# Mutating a minibinder against a DUF4164 domain-containing protein

The starting design is a helical minibinder of 79 residues that lays its first two helices against a largely helical site on its target, a DUF4164 domain-containing protein. All structures and binding changes described here are computed, not measured.

Target sequence: MSDVLLTIPEIDRRIAAIRENLRELIEQAAAFSGAADEERASERIAEQEEELERLTKRRDELAKGQA

Starting design: PSPIERLTMAMEKIMDRLRRGTFSLKLAIPIAKTLREFKSEFLGREPESGQEAREIRALAEAADRFSRLVDELKARAAA

In silico complex, binder last:
Amino acid sequence: MSDVLLTIPEIDRRIAAIRENLRELIEQAAAFSGAADEERASERIAEQEEELERLTKRRDELAKGQA
Amino acid sequence: PSPIERLTMAMEKIMDRLRRGTFSLKLAIPIAKTLREFKSEFLGREPESGQEAREIRALAEAADRFSRLVDELKARAAA
Repeated sequence: MSDVLLTIPEIDRRIAAIRENLRELIEQAAAFSGAADEERASERIAEQEEELERLTKRRDELAKGQA
Repeated sequence: PSPIERLTMAMEKIMDRLRRGTFSLKLAIPIAKTLREFKSEFLGREPESGQEAREIRALAEAADRFSRLVDELKARAAA
């Protein structure tokens, strides 16, 4: 729903930001030391992956000319 | 170290902990997916230098090793 008005450059900027967030979360996961931190990291990574997947699908639709 | 090198180093640390049983397989599964996506993105761009080309290759190899380790652990857990 919120993706309807996004252009490919705007989607690419959001994808880049999500990828940076994921990189930071992975680096934090490499350093973490507890089960509670694991669960929070898992939830955060899953949320970012879901958003990345939605944006990637929308980008592919726009690149192919699907509306 | 560069952002690409830092990510590769983080991958190696997580893999070591996975082998020791001190990192959650539940968390490693989405991480493996993310790392495959990073591999695709970095391999799809032109490196800006020979140094960056080497860093991208090292990241791609680490991502492959990470995926294989996660797949092995998933298979072991399913058995």

At the center of the interface, binder L7, I31, T34 and L35 gather around target I26. Along helix 1, binder R6 pairs with target E27, while binder I14 and R17 meet the region around target A29. The loop that follows touches target E38, and helix 2 runs past target E49 toward target R19 and R23. This design is the first lead.

## Step 1: L7D and I14Y

Both mutations fall in helix 1, where binder L7 rests on target I26 and binder I14 covers target A29 and A30. With L7D and I14Y in place, predicted binding falls sharply.

The variant cannot be placed reliably on the target, so its contacts are unknown. A carboxylate beside a hydrophobic residue and a large ring in a close-fitting spot could each be costly. The starting design remains the current lead.

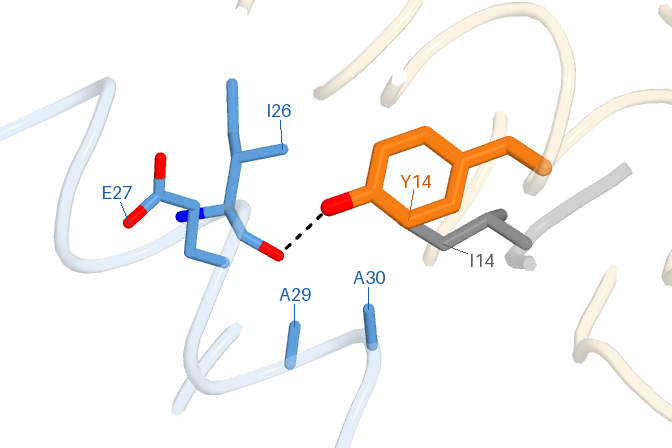
Binder I14Y near target I26, E27, A29 and A30, with the old side chain gray, the new one orange and target residues blue. Here and below, any dashes link polar atoms that lie close in one sampled model; the text goes by what most predictions agree on, which may be fewer bonds.

## Step 2: A10M, P30R and T34L

Binder A10, in helix 1, touches target E27. In helix 2, P30 grazes target I45 and E49, while T34 lies against target L22 and I26 and hydrogen bonds to target E49. The variant's affinity is estimated to be lower than that of the current lead, and it is set aside.

Binder M10 still touches target E27, and binder R30 reaches target S42 and A46, hydrogen bonding to the serine. Binder L34 keeps the nonpolar contacts but loses the hydrogen bond. Binder I31 also parts from target I45, and binder L35 from target I26, suggesting that the added bulk disturbs the central fit.

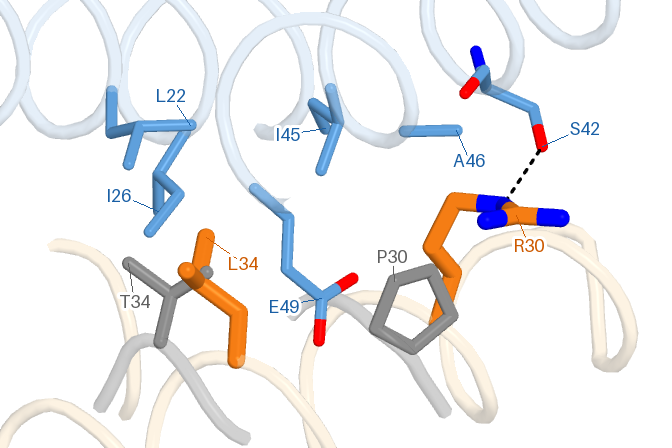
Binder T34L and P30R with target L22, I26, S42, I45, A46 and E49.

## Step 3: L27A and F38D

In helix 2, binder L27 contacts target E38, A41 and S42, and binder F38 lies across target R19, L22 and R23. After L27A and F38D, the modelled interface is plausibly more stable.

Binder A27 retains only the contact with target E38. Binder D38 forms a salt bridge with target R23, which binder F42 now touches too. A polar partner may suit this arginine-rich patch better than a ring at position 38, although neither mutation is tested alone. Both are carried forward.

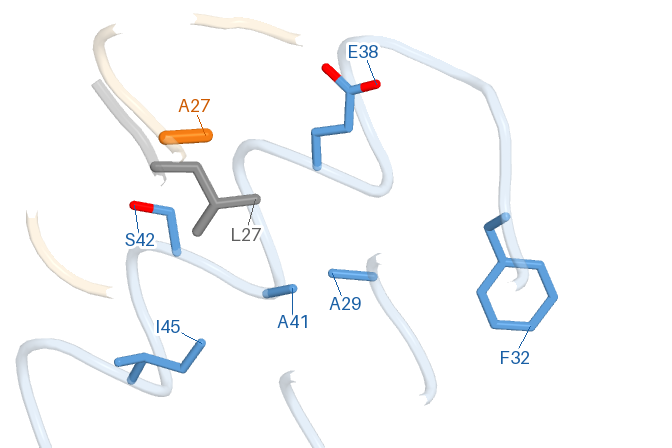
Binder L27A among target E38, A41, S42 and I45.

## Step 4: R17M and E37R

Binder R17, in helix 1, hydrogen bonds to the backbone of target A29, A30 and F32. Binder E37, in helix 2, sits near the like charge of target E49. The predicted effect of these mutations is reduced target engagement, so the current lead stands.

Binder R37 gains a salt bridge with target E49 but approaches the positive charge of target R19. Binder M17 merely touches target A30. Its side chain cannot donate hydrogen bonds, a loss that may outweigh the new charge pair.

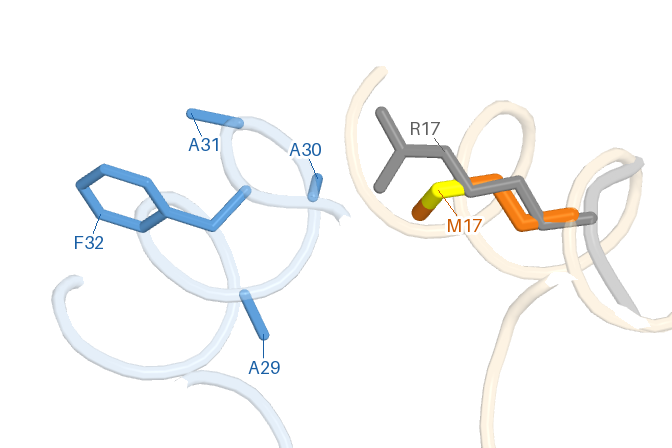
Binder R17M beside target A29, A30, A31 and F32.

## Step 5: R6Y, L7Y and P30M

Binder R6 forms a salt bridge with target E27, binder L7 contacts target R23 and I26, and binder P30 skims target S42 and I45. The prediction for the three mutations is a probable wash.

Binder Y6 hardly reaches target E27, binder Y7 keeps the leucine's partners, and binder M30 settles against target I45 and A46. New packing may offset the lost salt bridge. None of the mutations is kept.

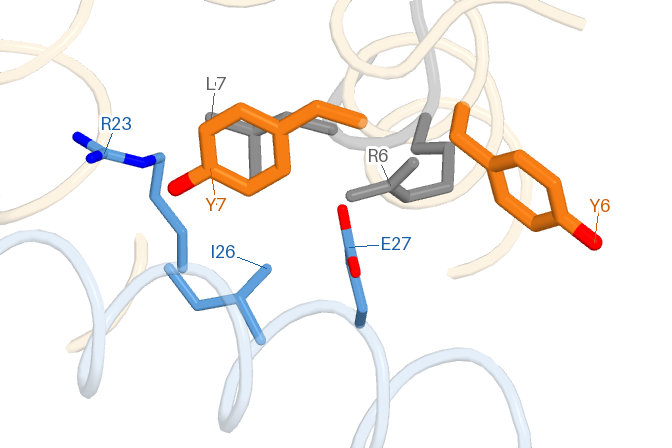
Binder L7Y and R6Y with target R23, I26 and E27.

## Step 6: R6F

Here binder R6, the salt-bridge partner of target E27, changes alone. In silico, affinity declines steeply relative to the current lead, and arginine stays.

Binder F6 only brushes target E27, and the salt bridge from binder K33 to target E49 also disappears. Losing the charge pair at position 6 is a likely cause. If so, the accompanying mutations in step 5, or tyrosine itself, may cushion the same loss there.

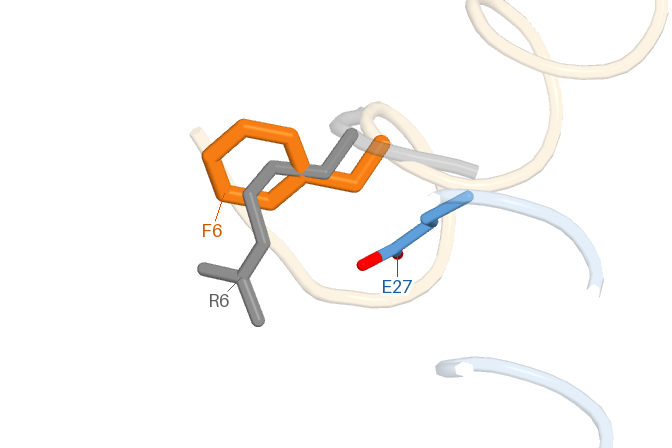
Binder R6F opposite target E27.

## Step 7: I14L

Binder I14 sits over target A29 and A30. With I14L in place, predicted binding drops far below that of the current lead, which is retained.

Binder L14 touches only target A30. Binder K13 loses its contact with that alanine, and binder K33 switches its salt bridge from target E49 to E53. Leucine matches isoleucine in size but branches farther from the backbone, so this alanine surface appears sensitive to shape.

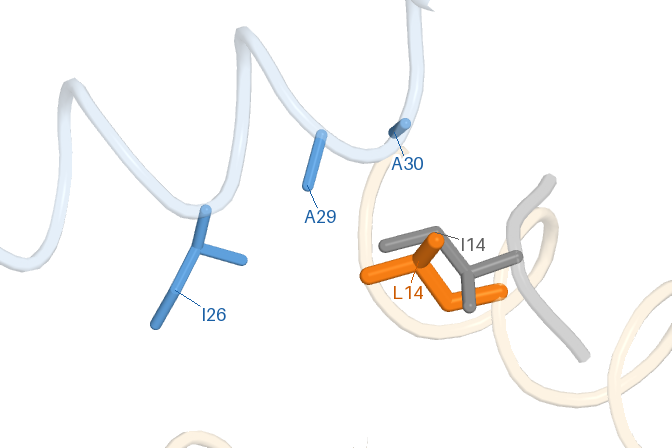
Binder I14L near target I26, A29 and A30.

## Step 8: R17L and I31L

Binder R17 bonds to the target backbone at A29, A30 and F32, while binder I31, in helix 2, contacts target I26 and I45. The variant's affinity is estimated to be much lower than that of the current lead, and both mutations are dropped.

Binder L31 keeps the same partners, whereas binder L17 loses the hydrogen bonds and scarcely meets the target. Together with step 4, this points to the arginine, though altered branching at position 31 could contribute.

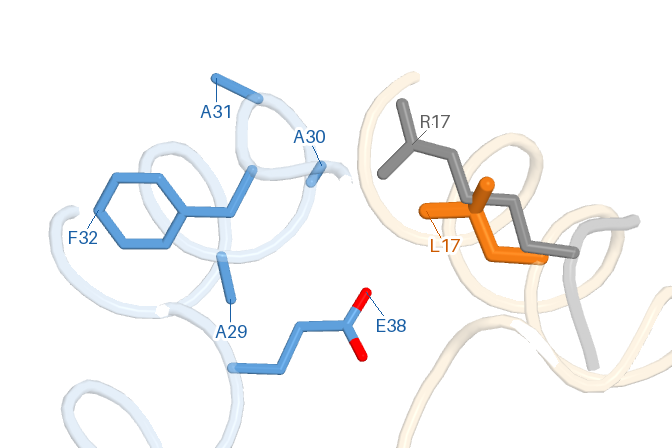
Binder R17L with target A29, A30, A31, F32 and E38.

## Step 9: P3S, D38Q and E41F

Binder P3, early in helix 1, grazes target E27. In helix 2, binder D38 pairs with target R23, and binder E41 makes only glancing contact with target R19 and R23. After these mutations, the computed interface is plausibly more stable.

Binder S3 has no lasting target contact. Binder Q38 hydrogen bonds to target R23 and the backbone of target R19, and binder F41 lies against R19. An amide can both donate and accept hydrogen bonds, and aromatic rings sit well on arginine, so either may help. All three mutations enter the current lead.

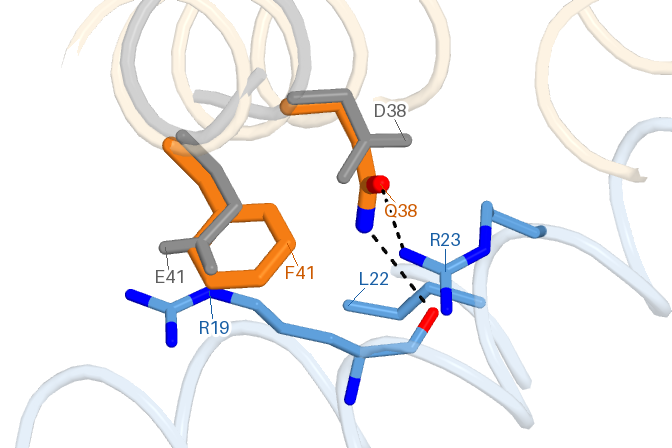
Binder D38Q and E41F beside target R19, L22 and R23.

## Step 10: A27R and F41Q

Binder A27 touches target E38, and binder F41 rests on target R19. Predicted target engagement is reduced relative to the current lead, which stays unchanged.

Binder R27 adds a salt bridge with target E39 and contact with target S42, and binder Q41 still meets target R19. These contacts do not explain the decline, though losing the ring or confining a flexible arginine might.

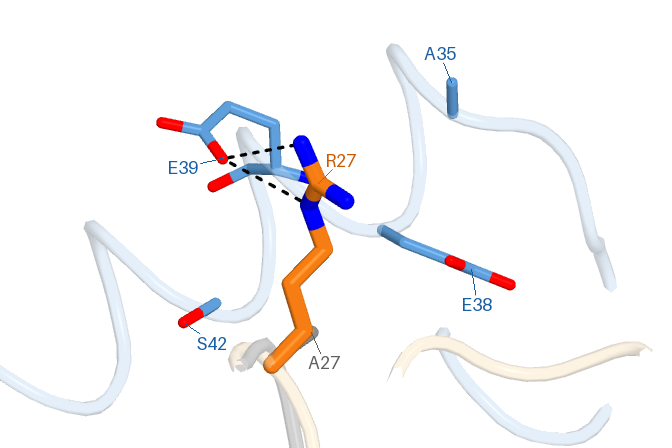
Binder A27R near target A35, E38, E39 and S42.

## Step 11: R6Y, T22R and F42V

Binder R6 pairs with target E27, binder T22 in the loop skims target E38, and binder F42 in helix 2 leans on target R23. The prediction is a probable impairment, and a large one, so the variant is discarded.

Binder Y6 loses the salt bridge and binder R22 remains peripheral. Binder V42 has no steady target contact, and binder Q38 no longer nestles against target R23. The result fits step 6, but thinner packing around target R23 may share the blame.

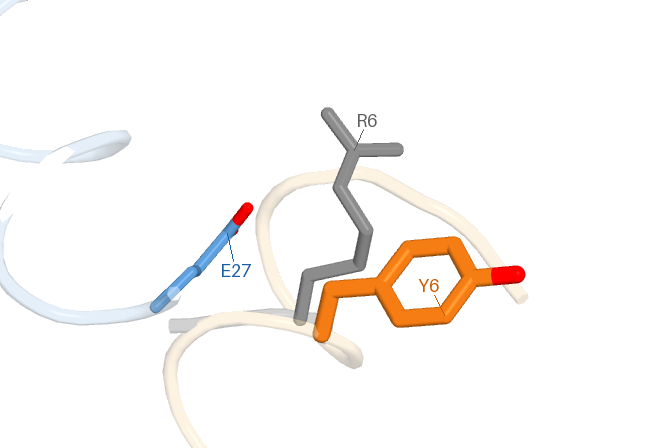
Binder R6Y opposite target E27.

## Step 12: A27L, A28G and F41H

In helix 2, binder A27 contacts target E38, binder A28 has no steady partner, and binder F41 covers target R19. In silico, the variant's affinity is on par with that of the current lead, and it is not adopted.

Binder L27 regains target A41 and S42, while binder F23 loses target E38. Binder G28 stays out of contact, and binder H41 keeps a ring against target R19. Position 27 thus seems able to accommodate leucine as well as alanine.

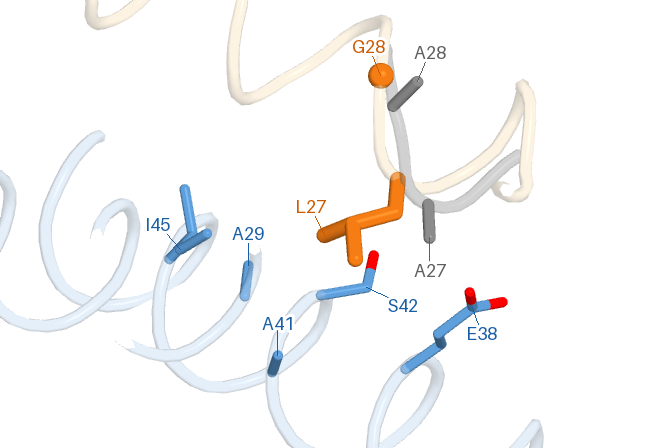
Binder A27L and A28G with target E38, A41, S42 and I45.

## Step 13: S24N

Binder S24, in the loop, hydrogen bonds through its backbone to target E38. With S24N in place, predicted binding stays level.

Binder N24 keeps that bond and adds some packing against the same glutamate. A main-chain interaction probably depends little on which small polar side chain is present. Serine is retained.

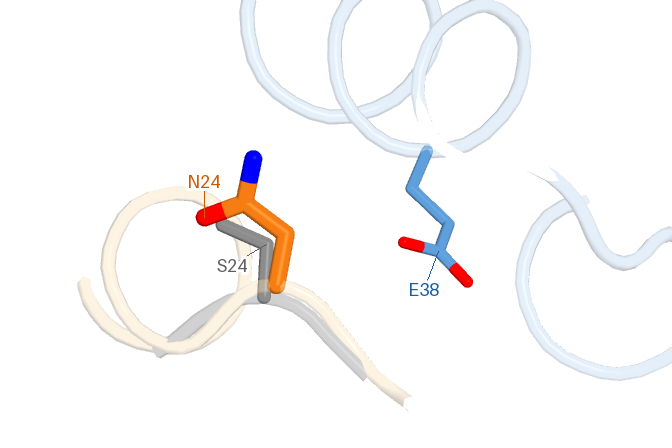
Binder S24N beside target E38.

## Step 14: M11A

Binder M11 lies in helix 1 and makes no persistent contact with the target. The M11A variant's affinity is estimated to be higher than that of the current lead, and the mutation is carried forward.

Binder A11 makes no such contact either, so the interface offers no direct explanation. Alanine favors helix formation and might help helix 1 settle into position.

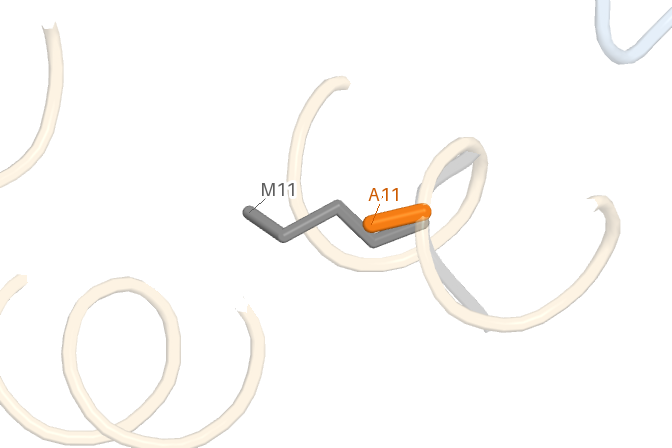
Binder M11A, with no target residue close enough to be drawn.

## Step 15: A62V

Binder A62 belongs to helix 3 and has no steady partner on the target. After A62V, the modelled interface is plausibly as stable as before.

Binder V62 also stays clear of the target, and the binder presumably absorbs the extra bulk without changing its binding face. The current lead keeps alanine.

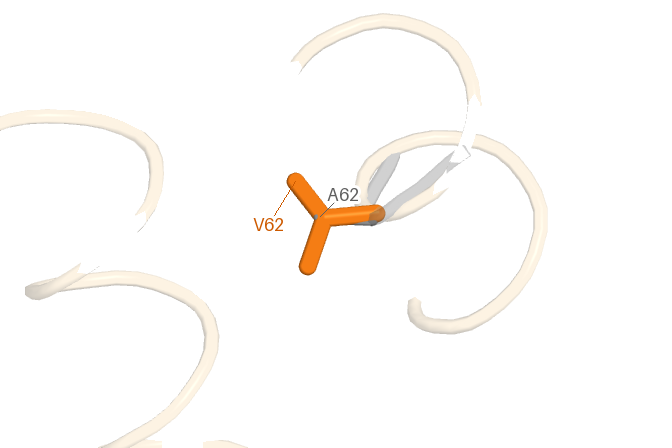
Binder A62V, with no target residue within drawing range.

## Step 16: A10V and F41H

Binder A10 touches target I26 and E27, and binder F41 lies on target R19. Predicted target engagement is comparable to that of the current lead, and neither mutation is kept.

Binder V10 holds the same partners, and binder H41 adds a hydrogen bond to target R19. Elsewhere, binder R17 gains a salt bridge with target E38, while binder I14 loses target A29. The gains and losses may cancel.

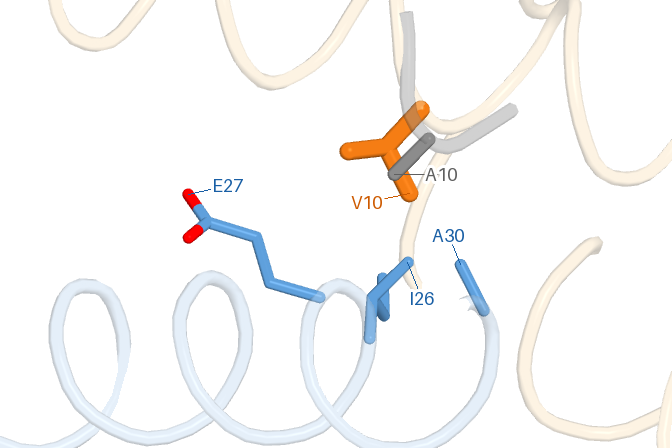
Binder A10V near target I26, E27 and A30.

## Step 17: F42W

Binder F42 rests against target R23. The prediction for F42W is probably no real change, and phenylalanine stays.

Binder W42 only grazes the arginine despite its larger ring, which suggests that close packing here is not essential.

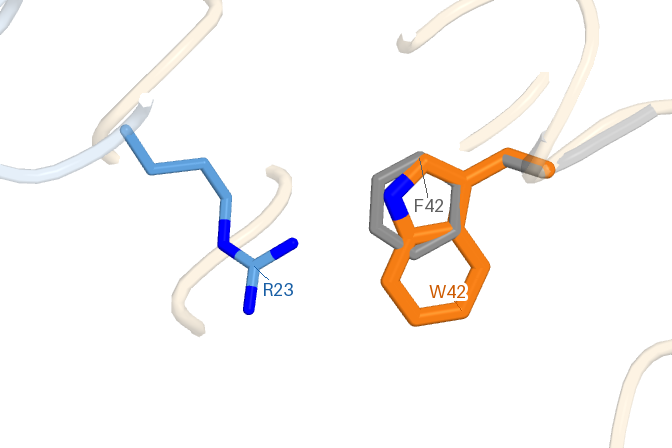
Binder F42W beside target R23.

## The resulting design

The best design overall is the lead from step 14, which carries P3S, M11A, L27A, F38Q and E41F relative to the start. It is predicted to bind far better than the starting design, and its interface is modelled with confidence.

Final design: PSSIERLTMAAEKIMDRLRRGTFSLKAAIPIAKTLREQKSFFLGREPESGQEAREIRALAEAADRFSRLVDELKARAAA

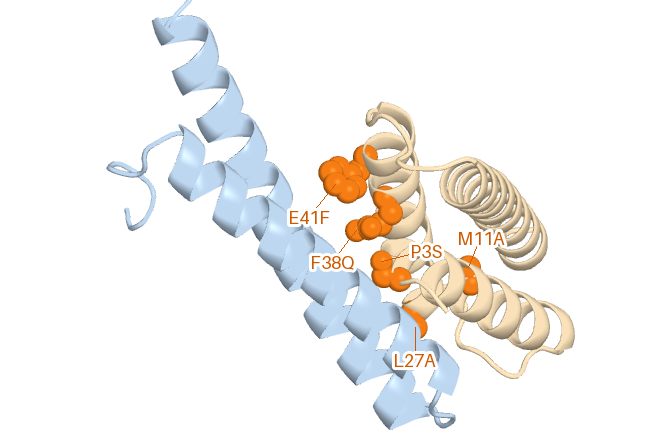
The whole final complex, with the target pale blue, the binder pale orange and side chains that differ from the start as orange spheres.

## What this target wants from a binder

The predictions favor a largely nonpolar center around target I26, supplied by binder L7, A10, I31 and L35, with binder T34 adding a hydrogen bond to target E49. Along helix 1, they favor arginine at position 6 to pair with target E27, isoleucine at 14 to fit target A29 and A30, and arginine at 17 to bond with the target backbone. Single mutations support the choices at 6 and 14, whereas the case for 17 rests on combinations.

Facing target R19 and R23, the preferred arrangement combines glutamine at binder position 38 with rings at 41 and 42, where histidine and tryptophan, respectively, appear tolerated. Alanine is favored over methionine at binder position 11, despite having no steady target contact.

The clearest binder mutations to avoid are R6F and I14L. Combinations that put aspartate at 7 with tyrosine at 14, a nonpolar residue at 17, arginine at 27, or arginine at 30 with leucine at 34 are also predicted to weaken binding, even where they add contacts.